# A minibinder against the SMI1-KNR4 cell-wall protein from Prosthecobacter

The starting design is a 79-residue minibinder that rests against the SMI1-KNR4 cell-wall protein from Prosthecobacter through two helices and a loop. The effects described here come from a structural model, so structures and outcomes alike are plausible but untested predictions.

Target: MNIENIKTRLGEFGEVEFSGSVSEQVITDAENEFGFTFPPEYREFLAQFGSGGVDSEEFIGLGGPDHLDIVKLTKRLRERSNSLPTHLLPLRGDGFGNYDCLDLNKPTTNGEFAIVIWNHEAGKNQSYEILAKSFGVWFESILNLIEKQNSDSS

Starting design: MKTVKELLDEIKKVKASLPEEEKLKFTKDAKKALNKAEYYLGGNGEIDSDNPFSKEEYYEKKAAEVLEEFIKEHSEAFK

Modelled complex:
């Protein structure tokens, strides 16, 4: 994941609002809540941006409002009757209760994990469609989606 | 008064019925309302000092109001 390229792309969107960089201690505290270390690319996203949004898309992280806080949101989703599996961490919601997630059962390369779709109504035995091999690839795919949505409005 | 769940179900049904070229724009507009509803359901936002409801009830009502406003603004799509 190339942070400088991402910052350049972000300058091309209409609304970009992030909570801002979070300290190493805030990241480590969140990792301790989960009992594992975040993948390097997601860790870098947190360190640079925290949590927030690009146009209509919001990204779960740290340092922002509670509904975008990965610790608080994961706890809420794990406490529901259609609970989030413990191997999934939510990154982006569709607004209908489904989430794009880091899948800790699907390591890839360089300490990264696949991003999958979790459907909150499909049950614990659902097939998890792979969206991307890493956070960085996934994040860029969401920026591409936003660009497509913006060009359709022109 | 409709619940958040009922309103979400209505929005989901309309999205599914739209032609593909209209679906992307509708989804983008809906997502802004859905984000604001999630903001309230997450327990964010100042509660009015004269609020007679519990915190949970207050935020549920605010989320529903946001979704109802979206539906009114897009009434043509909802028939």
């Amino acid at each position: 994941m190339n942070i400088e390229n991402i910052k350049t792309r972000l300058g091309e969107f209409g609304e970009v609002e992030f909570s801002g960089s979070v300290s190493e201690q805030v990241i480590t505290d969140a990792e301790n809540e989960f009992g594992f270390t975040f993948p390097p690319e997601y860790r870098e996203f947190l360190a640079q941006f925290g949590s927030g949004g690009v146009d209509s898309e919001e990204f779960i992280g740290l340092g922002g409002p509670d509904h975008l806080d990965i610790v608080k949101l994961t706890k809420r989703l794990r406490e529901r009757s259609n609970s989030l599996p413990t191997h999934l961490l939510p990154l982006r919601g569709d607004g209908f209760g489904n989430y794009d997630c880091l899948d800790l059962n699907k390591p890839t390369t360089n300490g990264e994990f696949a991003i999958v779709i979790w459907n909150h109504e499909a049950g614990k035995n659902q097939s998890y469609e792979i969206l991307a091999k890493s956070f960085g690839v996934w994040f860029e795919s969401i920026l591409n989606l936003i660009e497509k949505q913006n060009s359709d409005s022109s | 008064m409709k619940t958040v769940k009922e309103l979400l179900d209505e929005i989901k049904k309309v999205k599914a019925s739209l032609p593909e070229e209209e679906k992307l724009k509708f989804t983008k507009d809906a997502k802004k309302a859905l984000n604001k509803a999630e903001y309230y359901l997450g327990g964010n936002g100042e509660i009015d000092s004269d609020n007679p409801f519990s915190k949970e009830e207050y935020y549920e009502k605010k989320a529903a109001e946001v979704l109802e406003e979206f539906i009114k603004e897009h009434s043509e799509a909802f028939k």

In helix 1 of the binder, Leu8, Ile11 and Lys12 gather around Phe96, on a target loop. Helix 2 runs from the target's Asp152 and Asn150, past Ser56 to Glu58 and Gly93 to Phe96, and on to His67. The binder's loop residue Asn44 hydrogen bonds to the backbone of the target's Asp66. Each round makes one mutation in the working design, the best binder so far, and is judged against it.

Round 1. Leu8→Trp replaces a helix 1 leucine that lies against the target's Phe96. The variant underperforms by a wide margin in silico. The model cannot place it on the target with confidence, so there are no new contacts to read. The rigid indole may be too bulky for this spot.

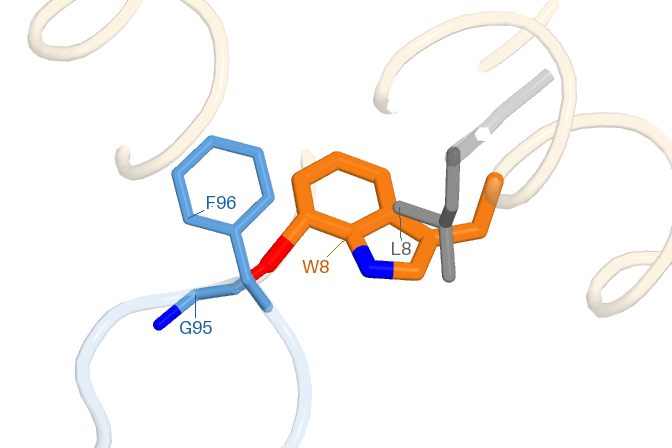
Leu8→Trp beside Gly95 and Phe96, with the old side chain gray, the new one orange and target residues blue. The close-ups each come from a single predicted structure, whose polar contacts are dashed; the text counts only contacts that most of the models share.

Round 2. Leu8→Lys exchanges the same leucine, next to the target's Phe96, for a long, charged side chain. It outperforms the starting design in silico and is carried forward. Lys8 hydrogen bonds to the backbone of the target's Gly95. Lysine probably suits this loop because its flexible carbon chain can lie near the ring while its amine reaches a backbone carbonyl.

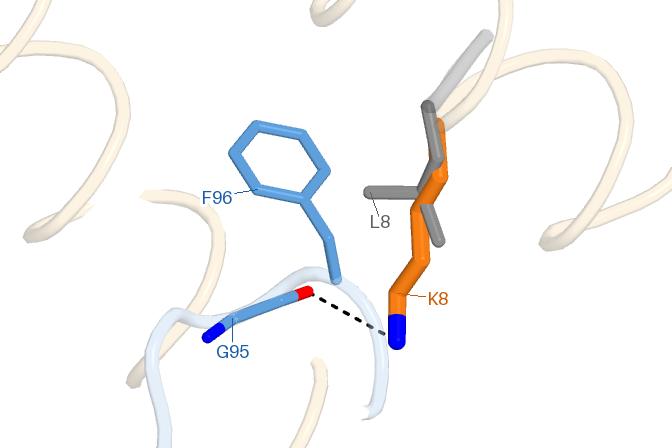
Leu8→Lys with target residues Gly95 and Phe96.

Round 3. Lys28→Ser shortens a helix 2 residue that hydrogen bonds to the target's Asn150. In silico, the result underperforms badly. Ser28 only grazes the target's Ser56 and Gln149, and the binder's Lys31 now sits near the like-charged target residue Arg92. Serine appears too short to keep the bond to Asn150.

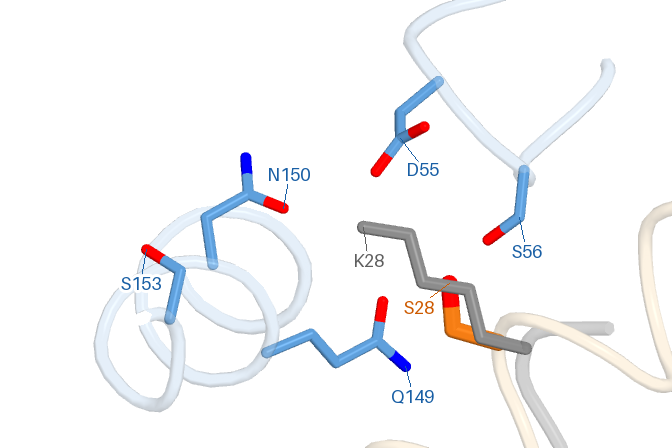
Lys28→Ser with the target's Asp55, Ser56, Gln149, Asn150 and Ser153.

Round 4. Leu34→Ser puts a small polar group where a helix 2 leucine covers the target's Gly95 and Phe96. This variant falls far short of the working design in silico, and no reliable binding mode emerges. Glycine leaves its backbone exposed beside the aromatic ring, and serine likely lacks the hydrocarbon to cover that surface.

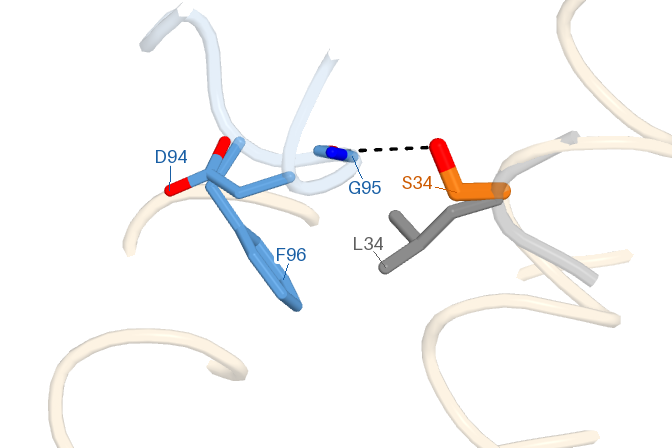
Leu34→Ser near the target's Asp94, Gly95 and Phe96.

Round 5. Lys8→Ile substitutes a branched hydrophobe for the lysine bonded to the backbone of the target's Gly95. It underperforms heavily in silico. Ile8 touches the target's Phe96 but cannot make the hydrogen bond. Elsewhere, binder Lys12 pairs with target Glu121, binder Lys15 settles against Phe96, and binder Lys31 approaches the positive target residue Arg92. Taken with leucine and tryptophan, this suggests that hydrophobicity alone serves position 8 less well than a flexible donor does.

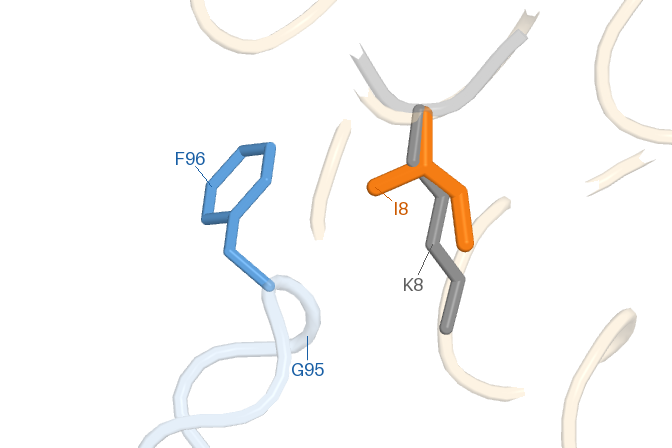
Lys8→Ile beside the target's Gly95 and Phe96.

Round 6. Lys15→Gln removes the charge from a helix 1 residue that only brushes the target's Phe96. The mutation outperforms the working design in silico and joins Lys8 in it. Gln15 makes fuller contact with Phe96. A neutral amide may settle beside the ring more readily than another positive charge on this lysine-rich face.

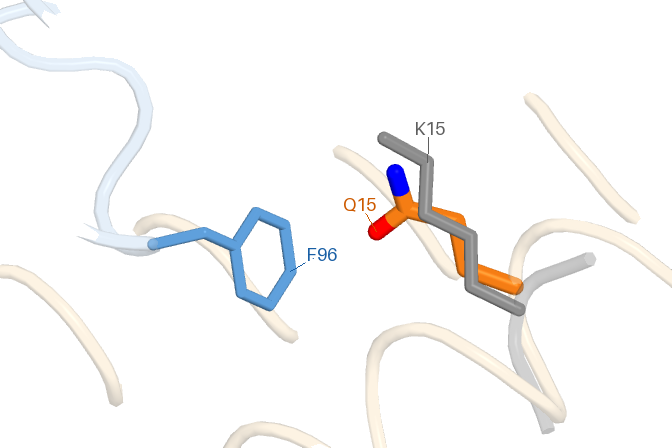
Lys15→Gln next to the target's Phe96.

Round 7. Asn35→Tyr enlarges a helix 2 residue that hydrogen bonds to the backbone of the target's Ser56 and leans on its Glu58. The outcome is a large underperformance in silico, with no dependable placement of the binder. A tyrosine ring probably cannot reproduce the close backbone contact of a short amide.

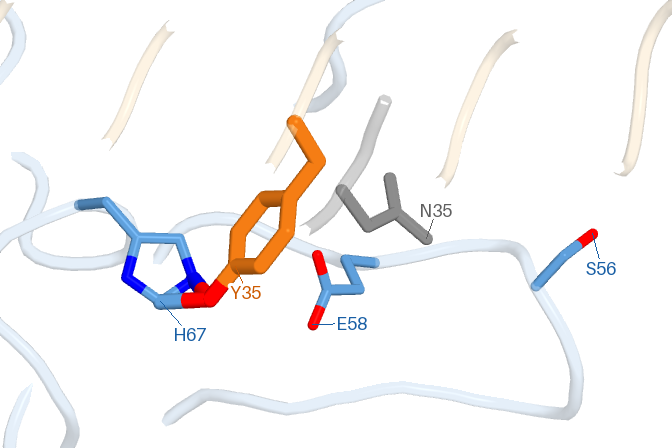
Asn35→Tyr with the target's Ser56, Glu58 and His67.

Round 8. Lys31→Arg alters a helix 2 lysine that forms a salt bridge with the target's Glu57, hydrogen bonds to the Ser56 and Gly93 backbones, and touches Ser56 and Asp94. Although the charge is conserved, the variant underperforms sharply in silico. Arg31 keeps the links to Glu57 and Gly93 and adds a bond to the Asp94 backbone, but it leaves Ser56 and comes close to the target's Arg92. A salt bridge between binder Lys32 and target Glu15 also disappears. The broad guanidinium seems to fit less well than a compact amine, perhaps partly through repulsion from Arg92.

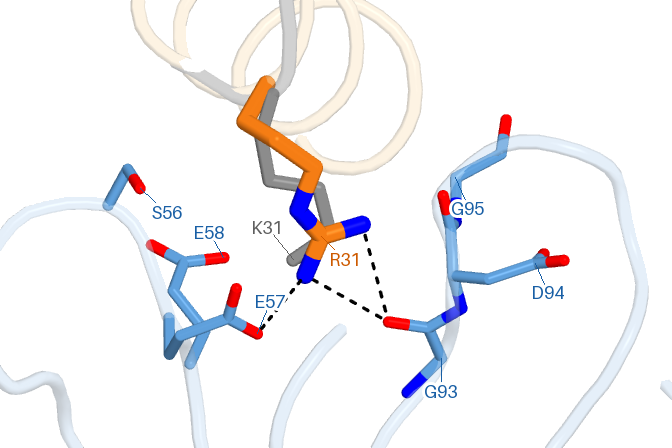
Lys31→Arg among the target's Ser56, Glu57, Glu58, Gly93, Asp94 and Gly95.

Round 9. Glu38→Ser trims a helix 2 glutamate that forms a salt bridge with the target's Arg76. It underperforms in silico. Ser38 makes only slight contact with the target's His67, and the binder's Asn44 loses its bond to the backbone of target Asp66. The charge pair may help hold this end of the binder in place.

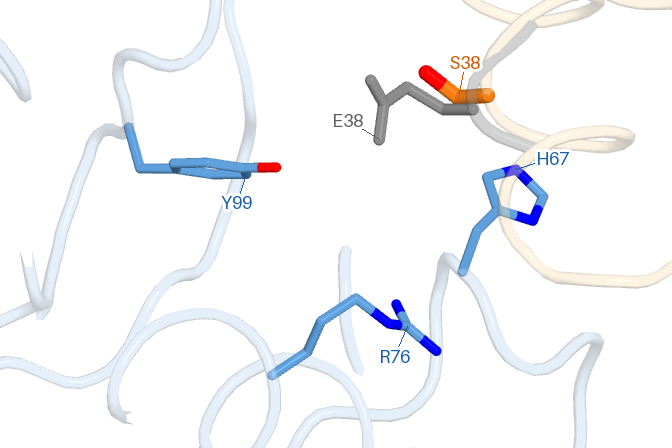
Glu38→Ser with the target's His67, Arg76 and Tyr99.

Round 10. Leu41→Phe introduces a ring at a helix 2 position that just reaches the target's Arg76. The working design outperforms this variant in silico. Phe41 finds no lasting partner on the target. So little contact is involved that the interface does not explain the decline.

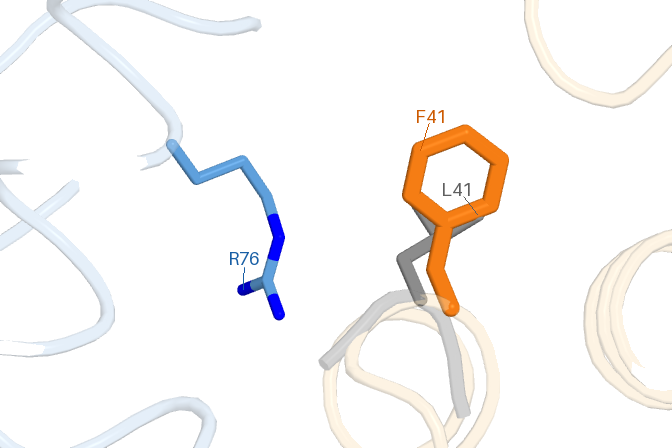
Leu41→Phe near the target's Arg76.

Round 11. Lys28→Thr places a short, branched alcohol at the position that hydrogen bonds to the target's Asn150. It underperforms by a long way in silico. Thr28 merely skims the target's Ser56 and Gln149, and binder Lys32 loses its salt bridge to target Glu15. As with serine, the likely problem is reach: a hydroxyl so near the helix cannot stand in for lysine's distant amine.

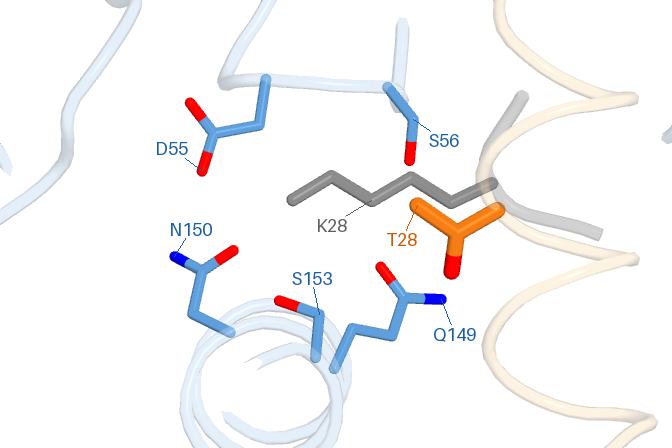
Lys28→Thr with the target's Asp55, Ser56, Gln149, Asn150 and Ser153.

Round 12. Ile11→Pro changes a helix 1 residue that sits against the target's Phe96. In silico the variant underperforms severely, and its position on the target is uncertain. Proline lacks the backbone NH that a helix needs, so it may distort helix 1 as well as remove cover from the ring.

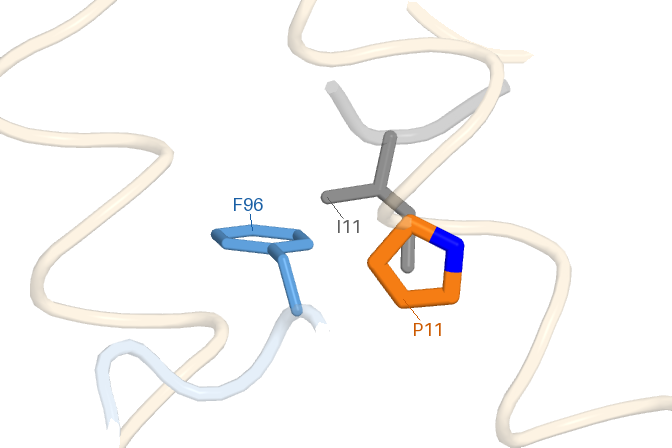
Ile11→Pro beside the target's Phe96.

Round 13. Glu38→Lys reverses the charge of the residue paired with the target's Arg76. The design underperforms greatly in silico and yields no trustworthy complex. Lysine would be expected to repel Arg76, which fits a heavier penalty than serine incurs by simply removing the attraction.

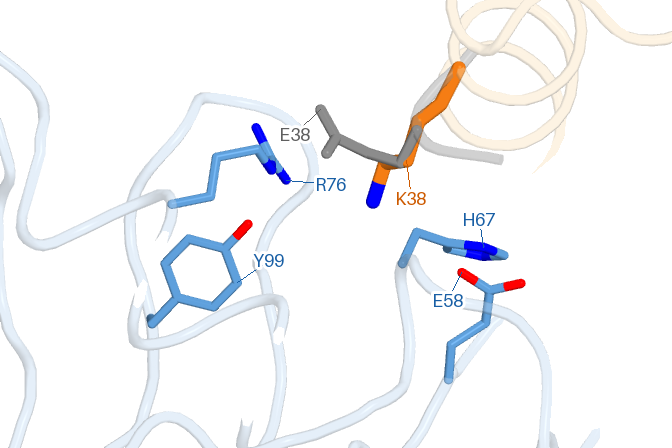
Glu38→Lys with the target's Glu58, His67, Arg76 and Tyr99.

Round 14. Asn35→Ala removes the amide that bonds to the backbone of the target's Ser56 and rests on its Glu58. A steep underperformance follows in silico, and the model finds no convincing arrangement of the two proteins. Since both a smaller and a larger residue fare poorly, asparagine's particular length and hydrogen bonding probably matter here.

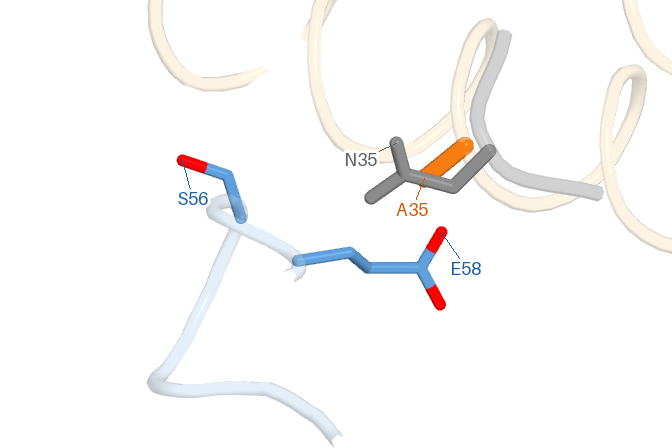
Asn35→Ala near the target's Ser56 and Glu58.

Round 15. Lys32→Tyr swaps out a helix 2 lysine that touches the target's Ser56 and forms a salt bridge with its Glu15. The two designs perform about equally in silico, so Lys32 stays. Tyr32 gives up the salt bridge, lies against the target's Asp55 and Ser56, and bonds to the Ser56 backbone. Binder Lys28 gains contact with target Gln149, while binder Asn44 loses its bond to target Asp66. These gains and losses may roughly cancel.

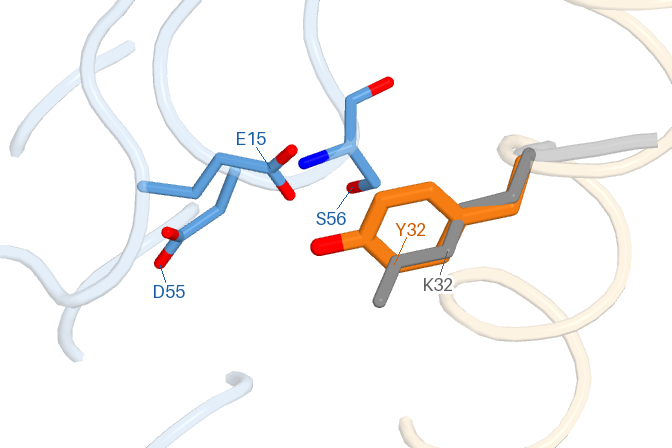
Lys32→Tyr with the target's Glu15, Asp55 and Ser56.

Round 16. Leu34→Val puts a shorter hydrophobe in place of the leucine over the target's Gly95 and Phe96. It underperforms drastically in silico, leaving the binder without a credible position. Together with serine, this suggests that the site needs leucine's reach as well as its nonpolar character. Valine's weaker preference for helices may also contribute.

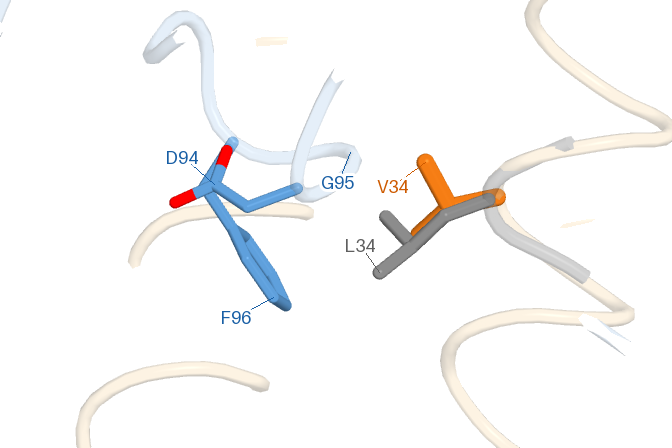
Leu34→Val near the target's Asp94, Gly95 and Phe96.

Round 17. Leu24→Ile moves the branch point of a helix 2 side chain that contacts the target's Asp152. This variant outperforms in silico and becomes the working design. Ile24 retains Asp152 and also meets Gln149 and Ser153 on the same target helix. With size and polarity essentially unchanged, a closer match in shape is the likely reason.

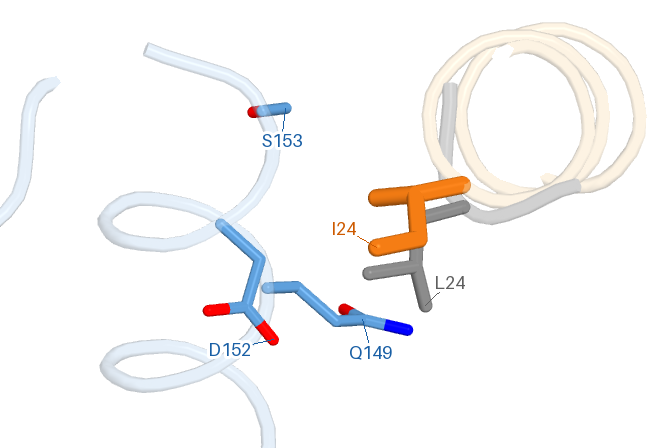
Leu24→Ile with the target's Gln149, Asp152 and Ser153.

Round 18. Asp29→Glu lengthens an acidic helix 2 residue that has no persistent contact with the target. Performance in silico is essentially level, and Asp29 is kept. Glu29 likewise stays clear of the target, which probably explains why the extra methylene matters so little.

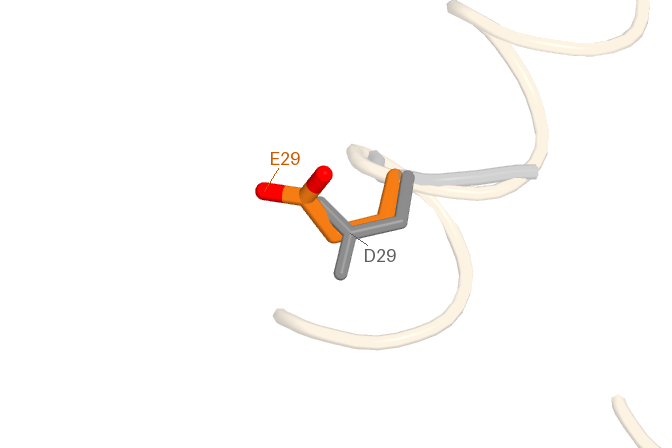
Asp29→Glu, with no target residue close enough to be drawn.

The best design overall carries Leu8→Lys, Lys15→Gln and Leu24→Ile. It far outperforms the starting design in silico, and its interface is predicted with confidence.

Final design: MKTVKELKDEIKKVQASLPEEEKIKFTKDAKKALNKAEYYLGGNGEIDSDNPFSKEEYYEKKAAEVLEEFIKEHSEAFK

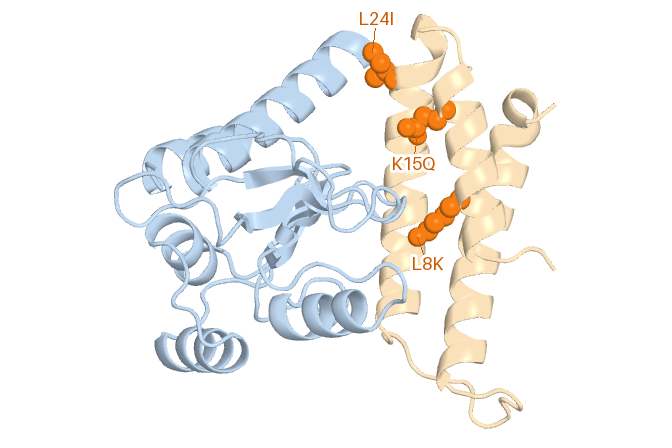
The final complex, with the target pale blue, the binder pale orange and side chains that differ from the start as orange spheres.

In this model, binder Lys8 touches the target's Phe96 as well as bonding to Gly95. Binder Lys5 pairs with target Glu121, binder Lys28 bonds to target Asn150 and Ser153, and binder Tyr39 rests on target Pro65 and His67. None of the rounds tests Lys5 or Tyr39 directly.

The predictions favor a binder that surrounds the target's Gly95 and Phe96 with Ile11, Lys12 and a full-length Leu34, together with a flexible lysine donor at position 8 and a neutral glutamine at 15. Along helix 2, they favor Lys31 for the target's Glu57 and nearby backbone carbonyls, Asn35 for the Ser56 backbone, and an acid at 38 opposite Arg76. The target helix spanning Gln149 to Ser153 is best matched by isoleucine at binder position 24 and a long donor at 28.

Binder positions 29 and 32 tolerate the substitutions tried. The predictions argue against shortening residues 28, 34 or 35, placing large rings at 8, 35 or 41, putting proline in helix 1, and bringing positive charge toward the target's Arg76 or Arg92. Even conservative changes, such as arginine at 31 or valine at 34, are predicted to be costly where a side chain's shape appears closely matched to the target.